The target is a 2Fe-2S ferredoxin-type domain-containing protein from Cyanophyceae.

Target sequence: MNKQHCIIYFPETDYQPIALEKHQQLSEHLTVENSPVLFGCRTGICGTCLVMIAGDIPPPSKEEQEILDIFASANKQARLACQVELTSDIEIRLCGEQK

Starting minibinder: GISSRKARLAIEVMIRYAENMESRSSEEFAREVLRILGIDPKTMSKREYRRYFFYLAIELRREFKRNGFSDHELRELMELFFSEIARYLLRQ

Nothing here is measured in a lab: every structure and every outcome is a computed prediction.

## Round 1

Do tyrosine 49 to glutamate, arginine 61 to proline and phenylalanine 82 to leucine make the binder less effective? Yes, it is predicted to be less effective. Neither version can be placed reliably on the target, so contacts offer no explanation, though proline may disrupt the binder's helix 3.

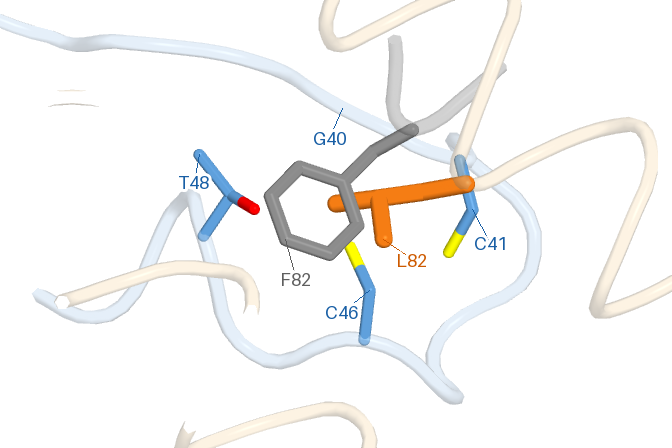
Phenylalanine 82 to leucine, with the old side chain gray, the new one orange, and target Gly40, Cys41, Cys46 and Thr48 blue. The close-ups each come from a single predicted structure, whose polar contacts are dashed; the description keeps to bonds found in a majority of the models.

## Round 2

If I introduce phenylalanine 53 to arginine, phenylalanine 54 to tyrosine and alanine 57 to tyrosine, does predicted binding go down? Yes, it drops. These mutations add charge, polarity and bulk to helix 3, but the binder's placement remains too uncertain to show which matters.

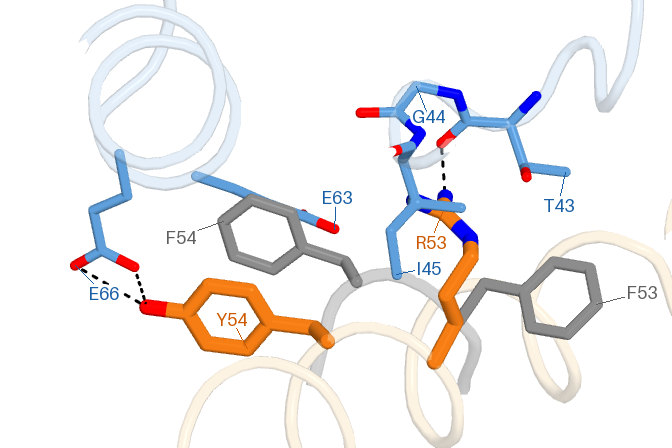
Phenylalanine 54 to tyrosine and phenylalanine 53 to arginine near target Ile45 and Glu63, with the old binder overlaid on the new pose.

## Round 3

Does phenylalanine 53 to leucine undermine the starting design? No, it improves the prediction and is carried forward. The binder now has a defined position, with its Leu53 against target Cys46. A smaller side chain that stays hydrophobic may fit this target loop better than a ring.

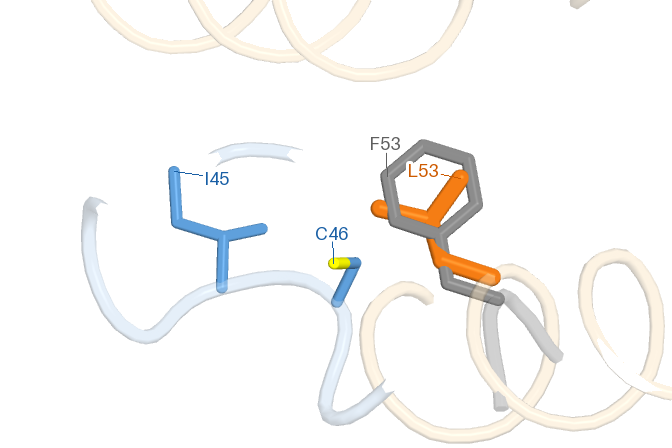
Phenylalanine 53 to leucine beside target Ile45 and Cys46.

## Round 4

Do isoleucine 11 to phenylalanine and histidine 72 to arginine render the binder less effective? No, it is predicted to be far more effective, and both are kept. On helix 4, Arg72 retains histidine's contact with target Val32 and adds a salt bridge to target Glu33, as suits a long, positive side chain. Binder Arg50, Leu53 and Arg61 also gain contacts. Position 11, on helix 1, has no consistent target contact, making Arg72 the likelier cause, although neither mutation is tested alone.

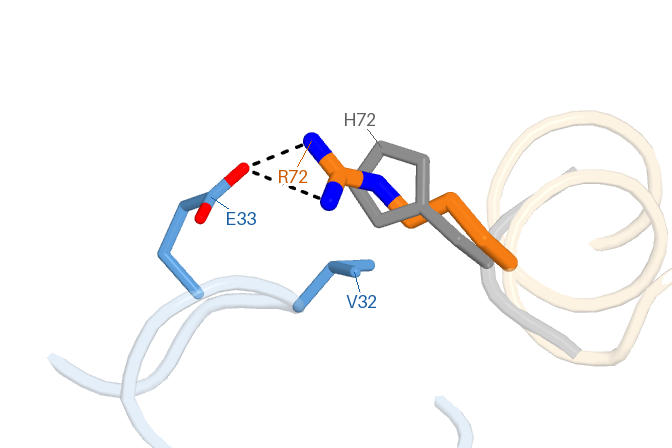
Histidine 72 to arginine beside target Val32 and Glu33.

## Round 5

With arginine 50 to tyrosine, arginine 75 to leucine and methionine 78 to serine, does predicted binding fall? Yes, sharply, and the binder's placement becomes uncertain. In the best design so far, Arg75 hydrogen-bonds to target Tyr15 and the backbone of Ser35 and Val37, which leucine's side chain cannot do. Binder Met78 rests against target Leu38, and binder Arg50 bonds to the target backbone, so several losses may contribute.

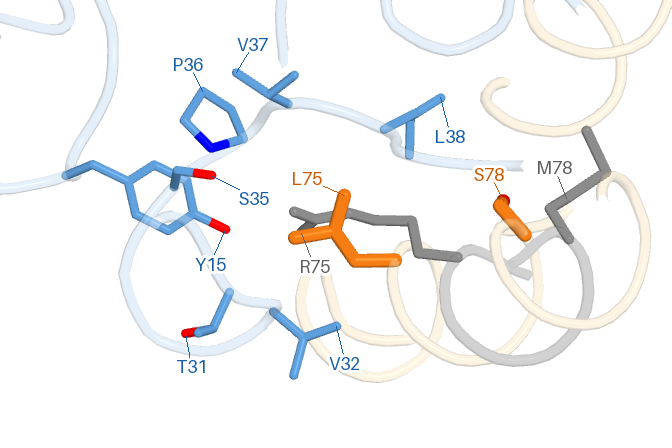
Arginine 75 to leucine and methionine 78 to serine near target Tyr15, Ser35, Val37 and Leu38.

## Round 6

Do phenylalanine 54 to leucine and arginine 61 to serine undermine the best design so far? Yes, the prediction is much worse. On helix 3, Leu54 keeps target Gly47 and Phe71 but loses target Leu50. Ser61 only grazes target Leu38 and gives up hydrogen bonds to the target backbone at Glu97 and Gln98. Shrinking both side chains together may leave the helix poorly seated.

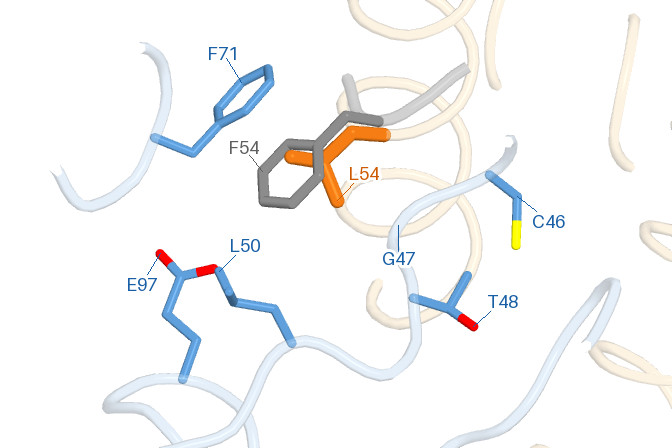
Phenylalanine 54 to leucine among target Gly47, Leu50 and Phe71.

## Round 7

Is the binder less effective with glutamate 76 to leucine, glutamate 79 to glutamine and leucine 89 to phenylalanine? Yes, far less in the prediction, and no reliable complex emerges. All three sit on helix 4. Glu79 forms a salt bridge with target Arg42 that neutral glutamine cannot reproduce. That is a plausible cause, but the changes at 76, near target Val32, and 89, against target Ile45, could also matter.

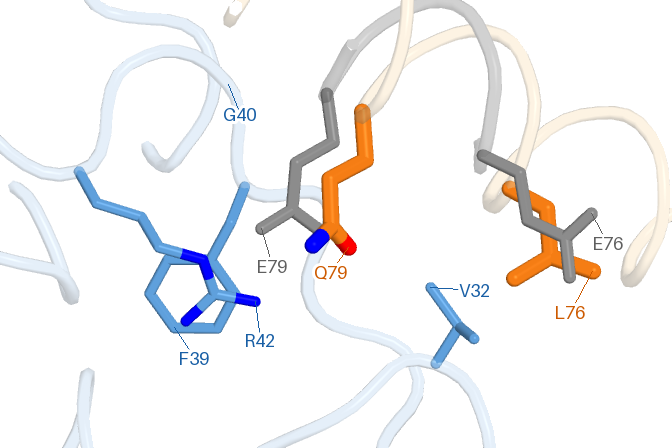
Glutamate 79 to glutamine and glutamate 76 to leucine near target Val32, Phe39 and Arg42.

## Round 8

If I introduce arginine 50 to serine and arginine 61 to methionine, does predicted binding go down? No, it holds about steady, and neither is adopted. Ser50 trades hydrogen bonds to the target backbone at Gly44 and Glu63 for one at Ile45. Met61 loses arginine's hydrogen bonds but still lies against target Leu38, suggesting those bonds are dispensable.

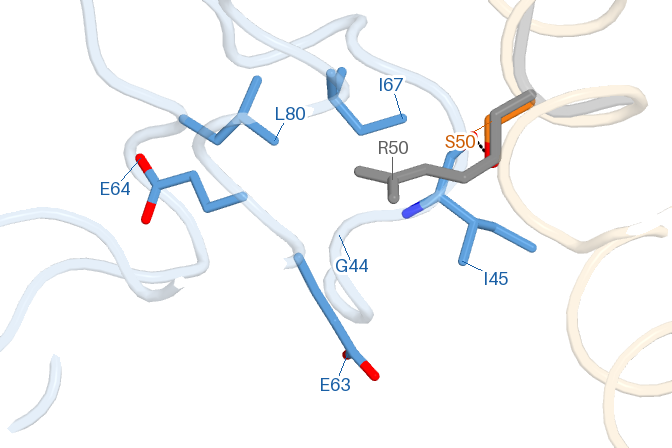
Arginine 50 to serine beside target Gly44, Ile45 and Glu63.

## Round 9

Do lysine 46 to glutamate, arginine 72 to glutamate and leucine 74 to glutamine undercut what the binder does well? Yes, the prediction worsens greatly, leaving no trustworthy placement. Binder Lys46 and Arg72 pair with target Glu63 and Glu33 respectively, so reversing their charges probably turns attraction into repulsion. Gln74 also replaces a hydrophobic partner of target Leu38 with a polar one.

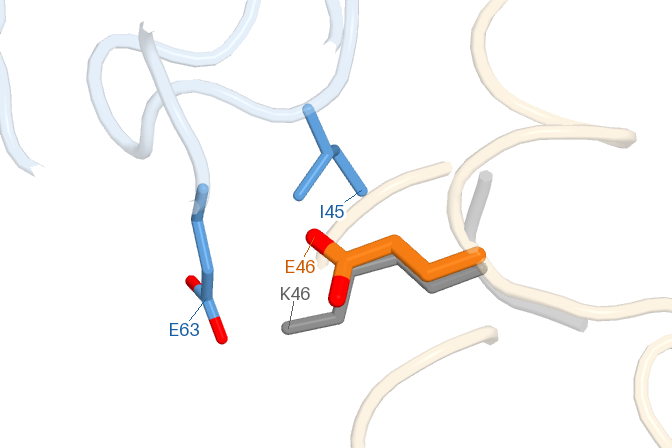
Lysine 46 to glutamate near target Ile45 and Glu63, with the variant overlaid on the earlier pose.

## Round 10

Do leucine 53 to threonine, alanine 57 to leucine and serine 83 to asparagine make the binder less effective? Yes, it is predicted to be far less effective and no longer docks convincingly. Threonine offers less hydrophobic surface to target Ile45 and Cys46. Binder Ala57 skims target Thr48, and binder Ser83 skims target Gly40 and Cys41, so larger replacements may crowd the loop.

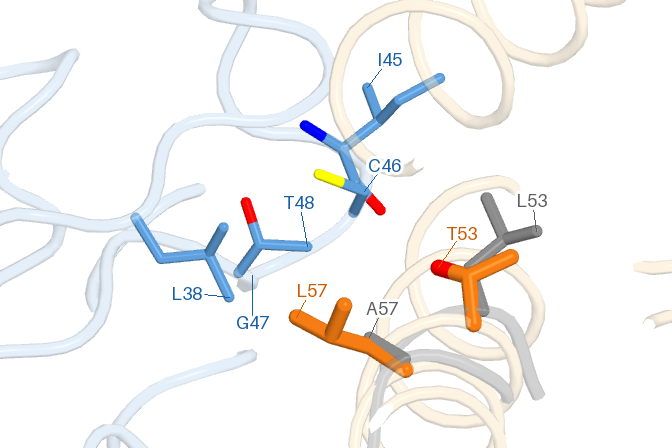
Leucine 53 to threonine and alanine 57 to leucine near target Ile45, Cys46 and Thr48, overlaid on the earlier pose.

## Round 11

Does predicted binding drop with glutamate 79 to tyrosine alone? Yes, steeply, and the binder loses its defined position. Its Glu79 nestles against target Phe39 and Arg42, pairing with the arginine's charge. Tyrosine is both neutral and bulkier, so lost attraction, crowding or both may be responsible.

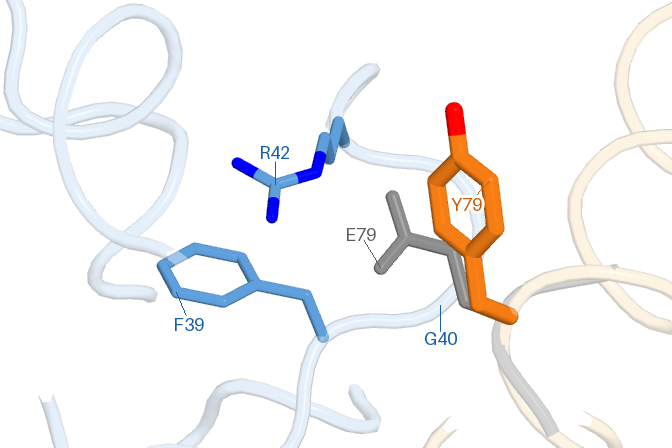
Glutamate 79 to tyrosine near target Phe39, Gly40 and Arg42, overlaid on the earlier pose.

## Round 12

Do arginine 47 to proline, isoleucine 58 to valine and leucine 90 to arginine undermine the best design so far? Yes, the prediction is worse. Val58 gains contact with target Glu97, but Arg90 loosens leucine's contact with target Thr43, and binder Arg72 slips off target Val32. Pro47 still brushes target Glu66, though it may unsettle helix 3.

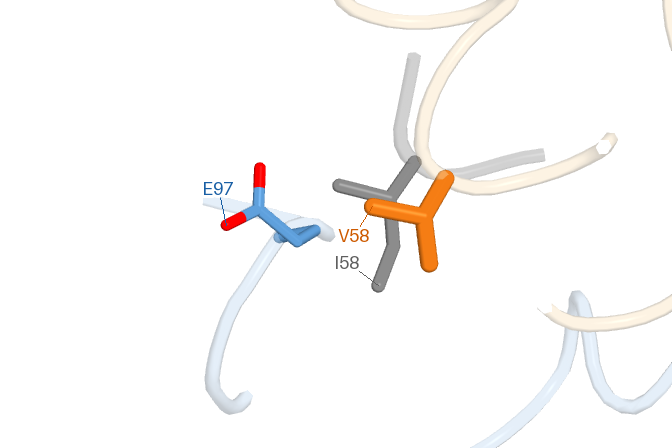
Isoleucine 58 to valine beside target Glu97.

## Round 13

Does arginine 50 to serine alone render the binder less effective? No, it is predicted to be about equally effective, and it is not adopted. Ser50 again hydrogen-bonds to the backbone of target Ile45. That may offset the loss of arginine's contacts and of the contact between binder Tyr55 and target Phe71.

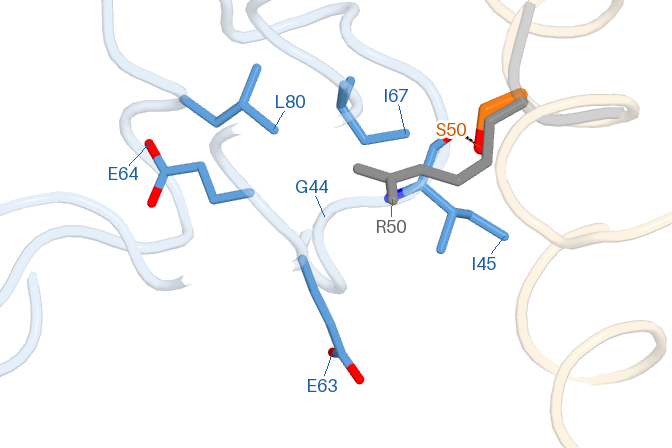
Arginine 50 to serine near target Ile45, Glu63 and Ile67.

## Round 14

If I combine leucine 9 to arginine, arginine 50 to serine and arginine 51 to isoleucine, does predicted binding go down? No, it goes up, and all three are carried forward. Ile51 meets target Ile70 and Phe71 as arginine does, but a nonpolar side chain probably suits that greasy helical patch better. Ser50 is neutral alone and Arg9, on helix 1, makes no lasting target contact, which points to Ile51 without proving it.

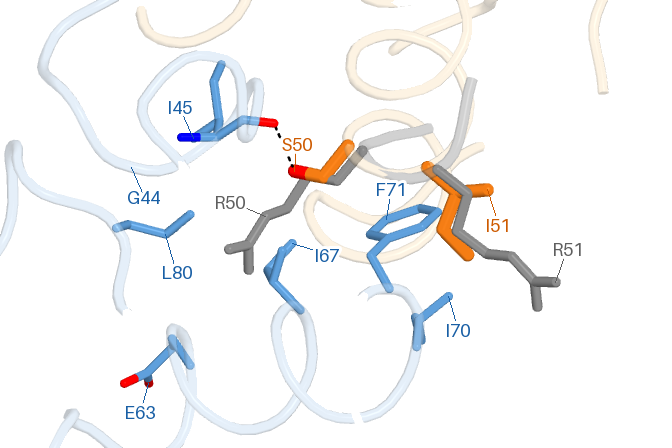
Arginine 50 to serine and arginine 51 to isoleucine near target Ile45, Ile67, Ile70 and Phe71.

## Round 15

Do lysine 46 to arginine, serine 50 to arginine and leucine 74 to methionine undermine that gain? No, they are predicted to build on it, and all are kept. Arg46 retains contact with target Ile45 while adding a salt bridge to target Glu63 and a hydrogen bond to the backbone of target Thr43. The restored Arg50 pairs with target Glu63 and Glu66, and binder Arg47 also reaches Glu66. Since Met74 has less contact with target Leu38, charge matching is the likelier explanation.

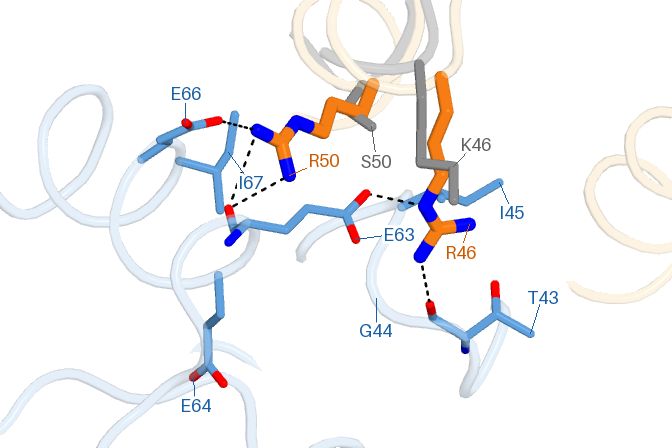
Serine 50 to arginine and lysine 46 to arginine near target Thr43, Ile45, Glu63 and Glu66.

## Round 16

Is the binder less effective with lysine 6 to glutamine, arginine 50 to serine and phenylalanine 54 to histidine? Yes, according to the prediction. His54 keeps target Gly47 and Phe71 but loses target Ile45, Cys46, Ile67 and Leu80. The salt bridges from binder positions 46 and 50 also vanish. Either loss could matter, whereas position 6 has no consistent target contact.

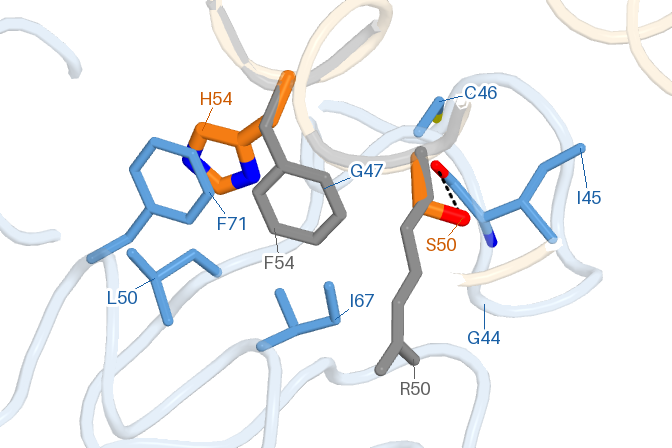
Phenylalanine 54 to histidine and arginine 50 to serine near target Ile45, Gly47, Ile67 and Phe71.

## Round 17

With arginine 50 to serine, phenylalanine 54 to serine and alanine 57 to serine, does predicted binding fall? No, it stays about level, and the best design so far is unchanged. Salt bridges and hydrophobic contacts are lost, but Ser50 and Ser54 hydrogen-bond to the target backbone at Ile45 and Cys46, and Ser57 bonds to target Thr48. These small polar side chains appear to compensate by gripping the loop.

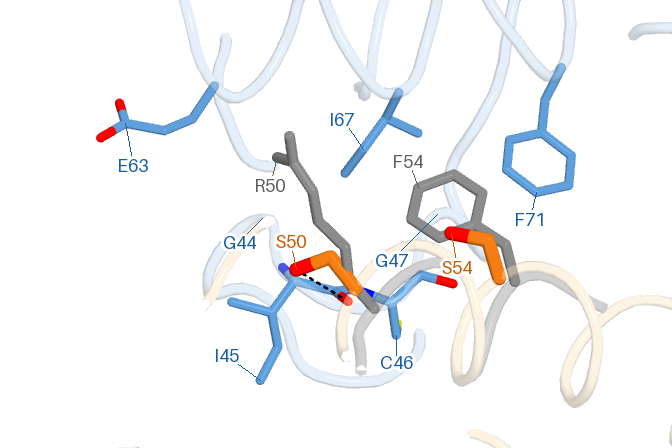
Phenylalanine 54 to serine and arginine 50 to serine near target Ile45, Cys46 and Phe71.

## Round 18

Do arginine 50 to serine, phenylalanine 54 to histidine and serine 83 to glycine undermine the best design so far? Yes, predicted binding weakens. His54 gains a hydrogen bond to the backbone of target Gly47 but loses target Ile45, Ile67 and Leu80, and the salt bridges to target Glu63 disappear. Gly83 keeps serine's faint contacts but may loosen helix 4.

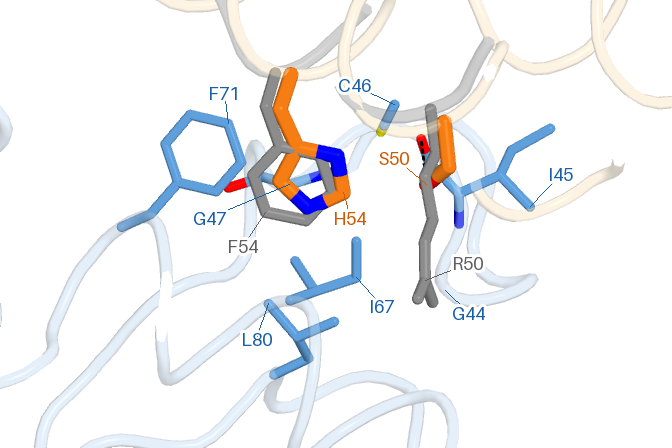
Phenylalanine 54 to histidine and arginine 50 to serine near target Gly47, Ile67, Phe71 and Leu80.

## Round 19

Do phenylalanine 54 to histidine and serine 83 to threonine make the binder less effective? Yes, it is predicted to be less effective even with Arg50 retained. His54 reaches only target Gly47 and Phe71. Every variant carrying it does worse, suggesting it replaces neither phenylalanine's hydrophobic fit nor the serines' bonding, though it is never tested alone. Thr83 may contribute, since nearby binder Ala86 loses contact with target Cys41.

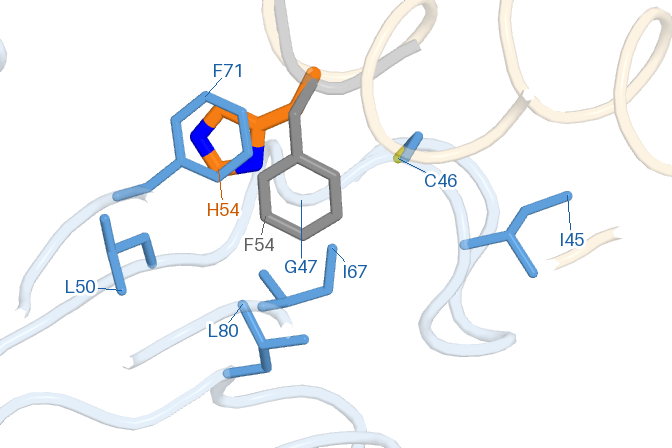
Phenylalanine 54 to histidine among target Ile45, Gly47, Ile67, Phe71 and Leu80.

## The final design and its interface

The best design overall comes from round 15 and is predicted to bind far better than the start. Its new residues are Arg9, Phe11, Arg46, Ile51, Leu53, Arg72 and Met74.

Final sequence: GISSRKARRAFEVMIRYAENMESRSSEEFAREVLRILGIDPKTMSRREYRIYLFYLAIELRREFKRNGFSDREMRELMELFFSEIARYLLRQ

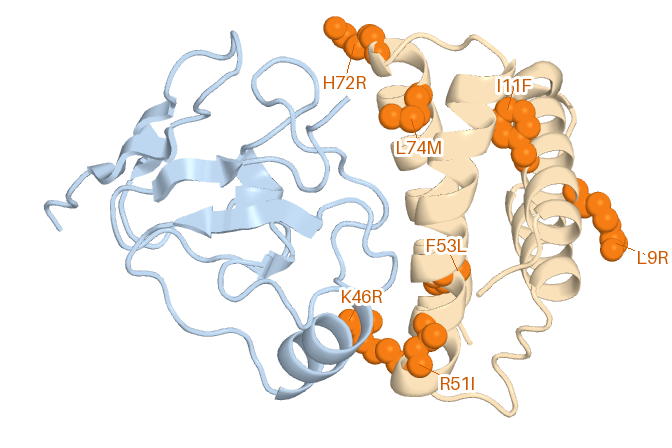
The final complex, with the target pale blue, the binder pale orange, and side chains that differ from the start as orange spheres.

The predictions favor a hydrophobic center flanked by matched charges. Binder Ile51, Leu53 and Phe54 cover the target's Ile45 and Cys46 and its helical patch of Ile67, Ile70 and Phe71. Binder Met78 meets target Leu38, and binder Phe82 lies over target Cys41 and Cys46.

Around that center, they favor arginines at 46, 47 and 50 facing target Glu63 and Glu66, arginine at 72 facing target Glu33, arginine at 75 bonding to the target backbone, and glutamate at 79 facing target Arg42. Serine is tolerated at 50, and at 54 alongside serines at 50 and 57.

The predictions most clearly disfavor tyrosine at 79. From combined mutations, they also argue against negative charges at 46 and 72, histidine at 54, bulky residues at 57, loss of Arg75, and proline in helix 3.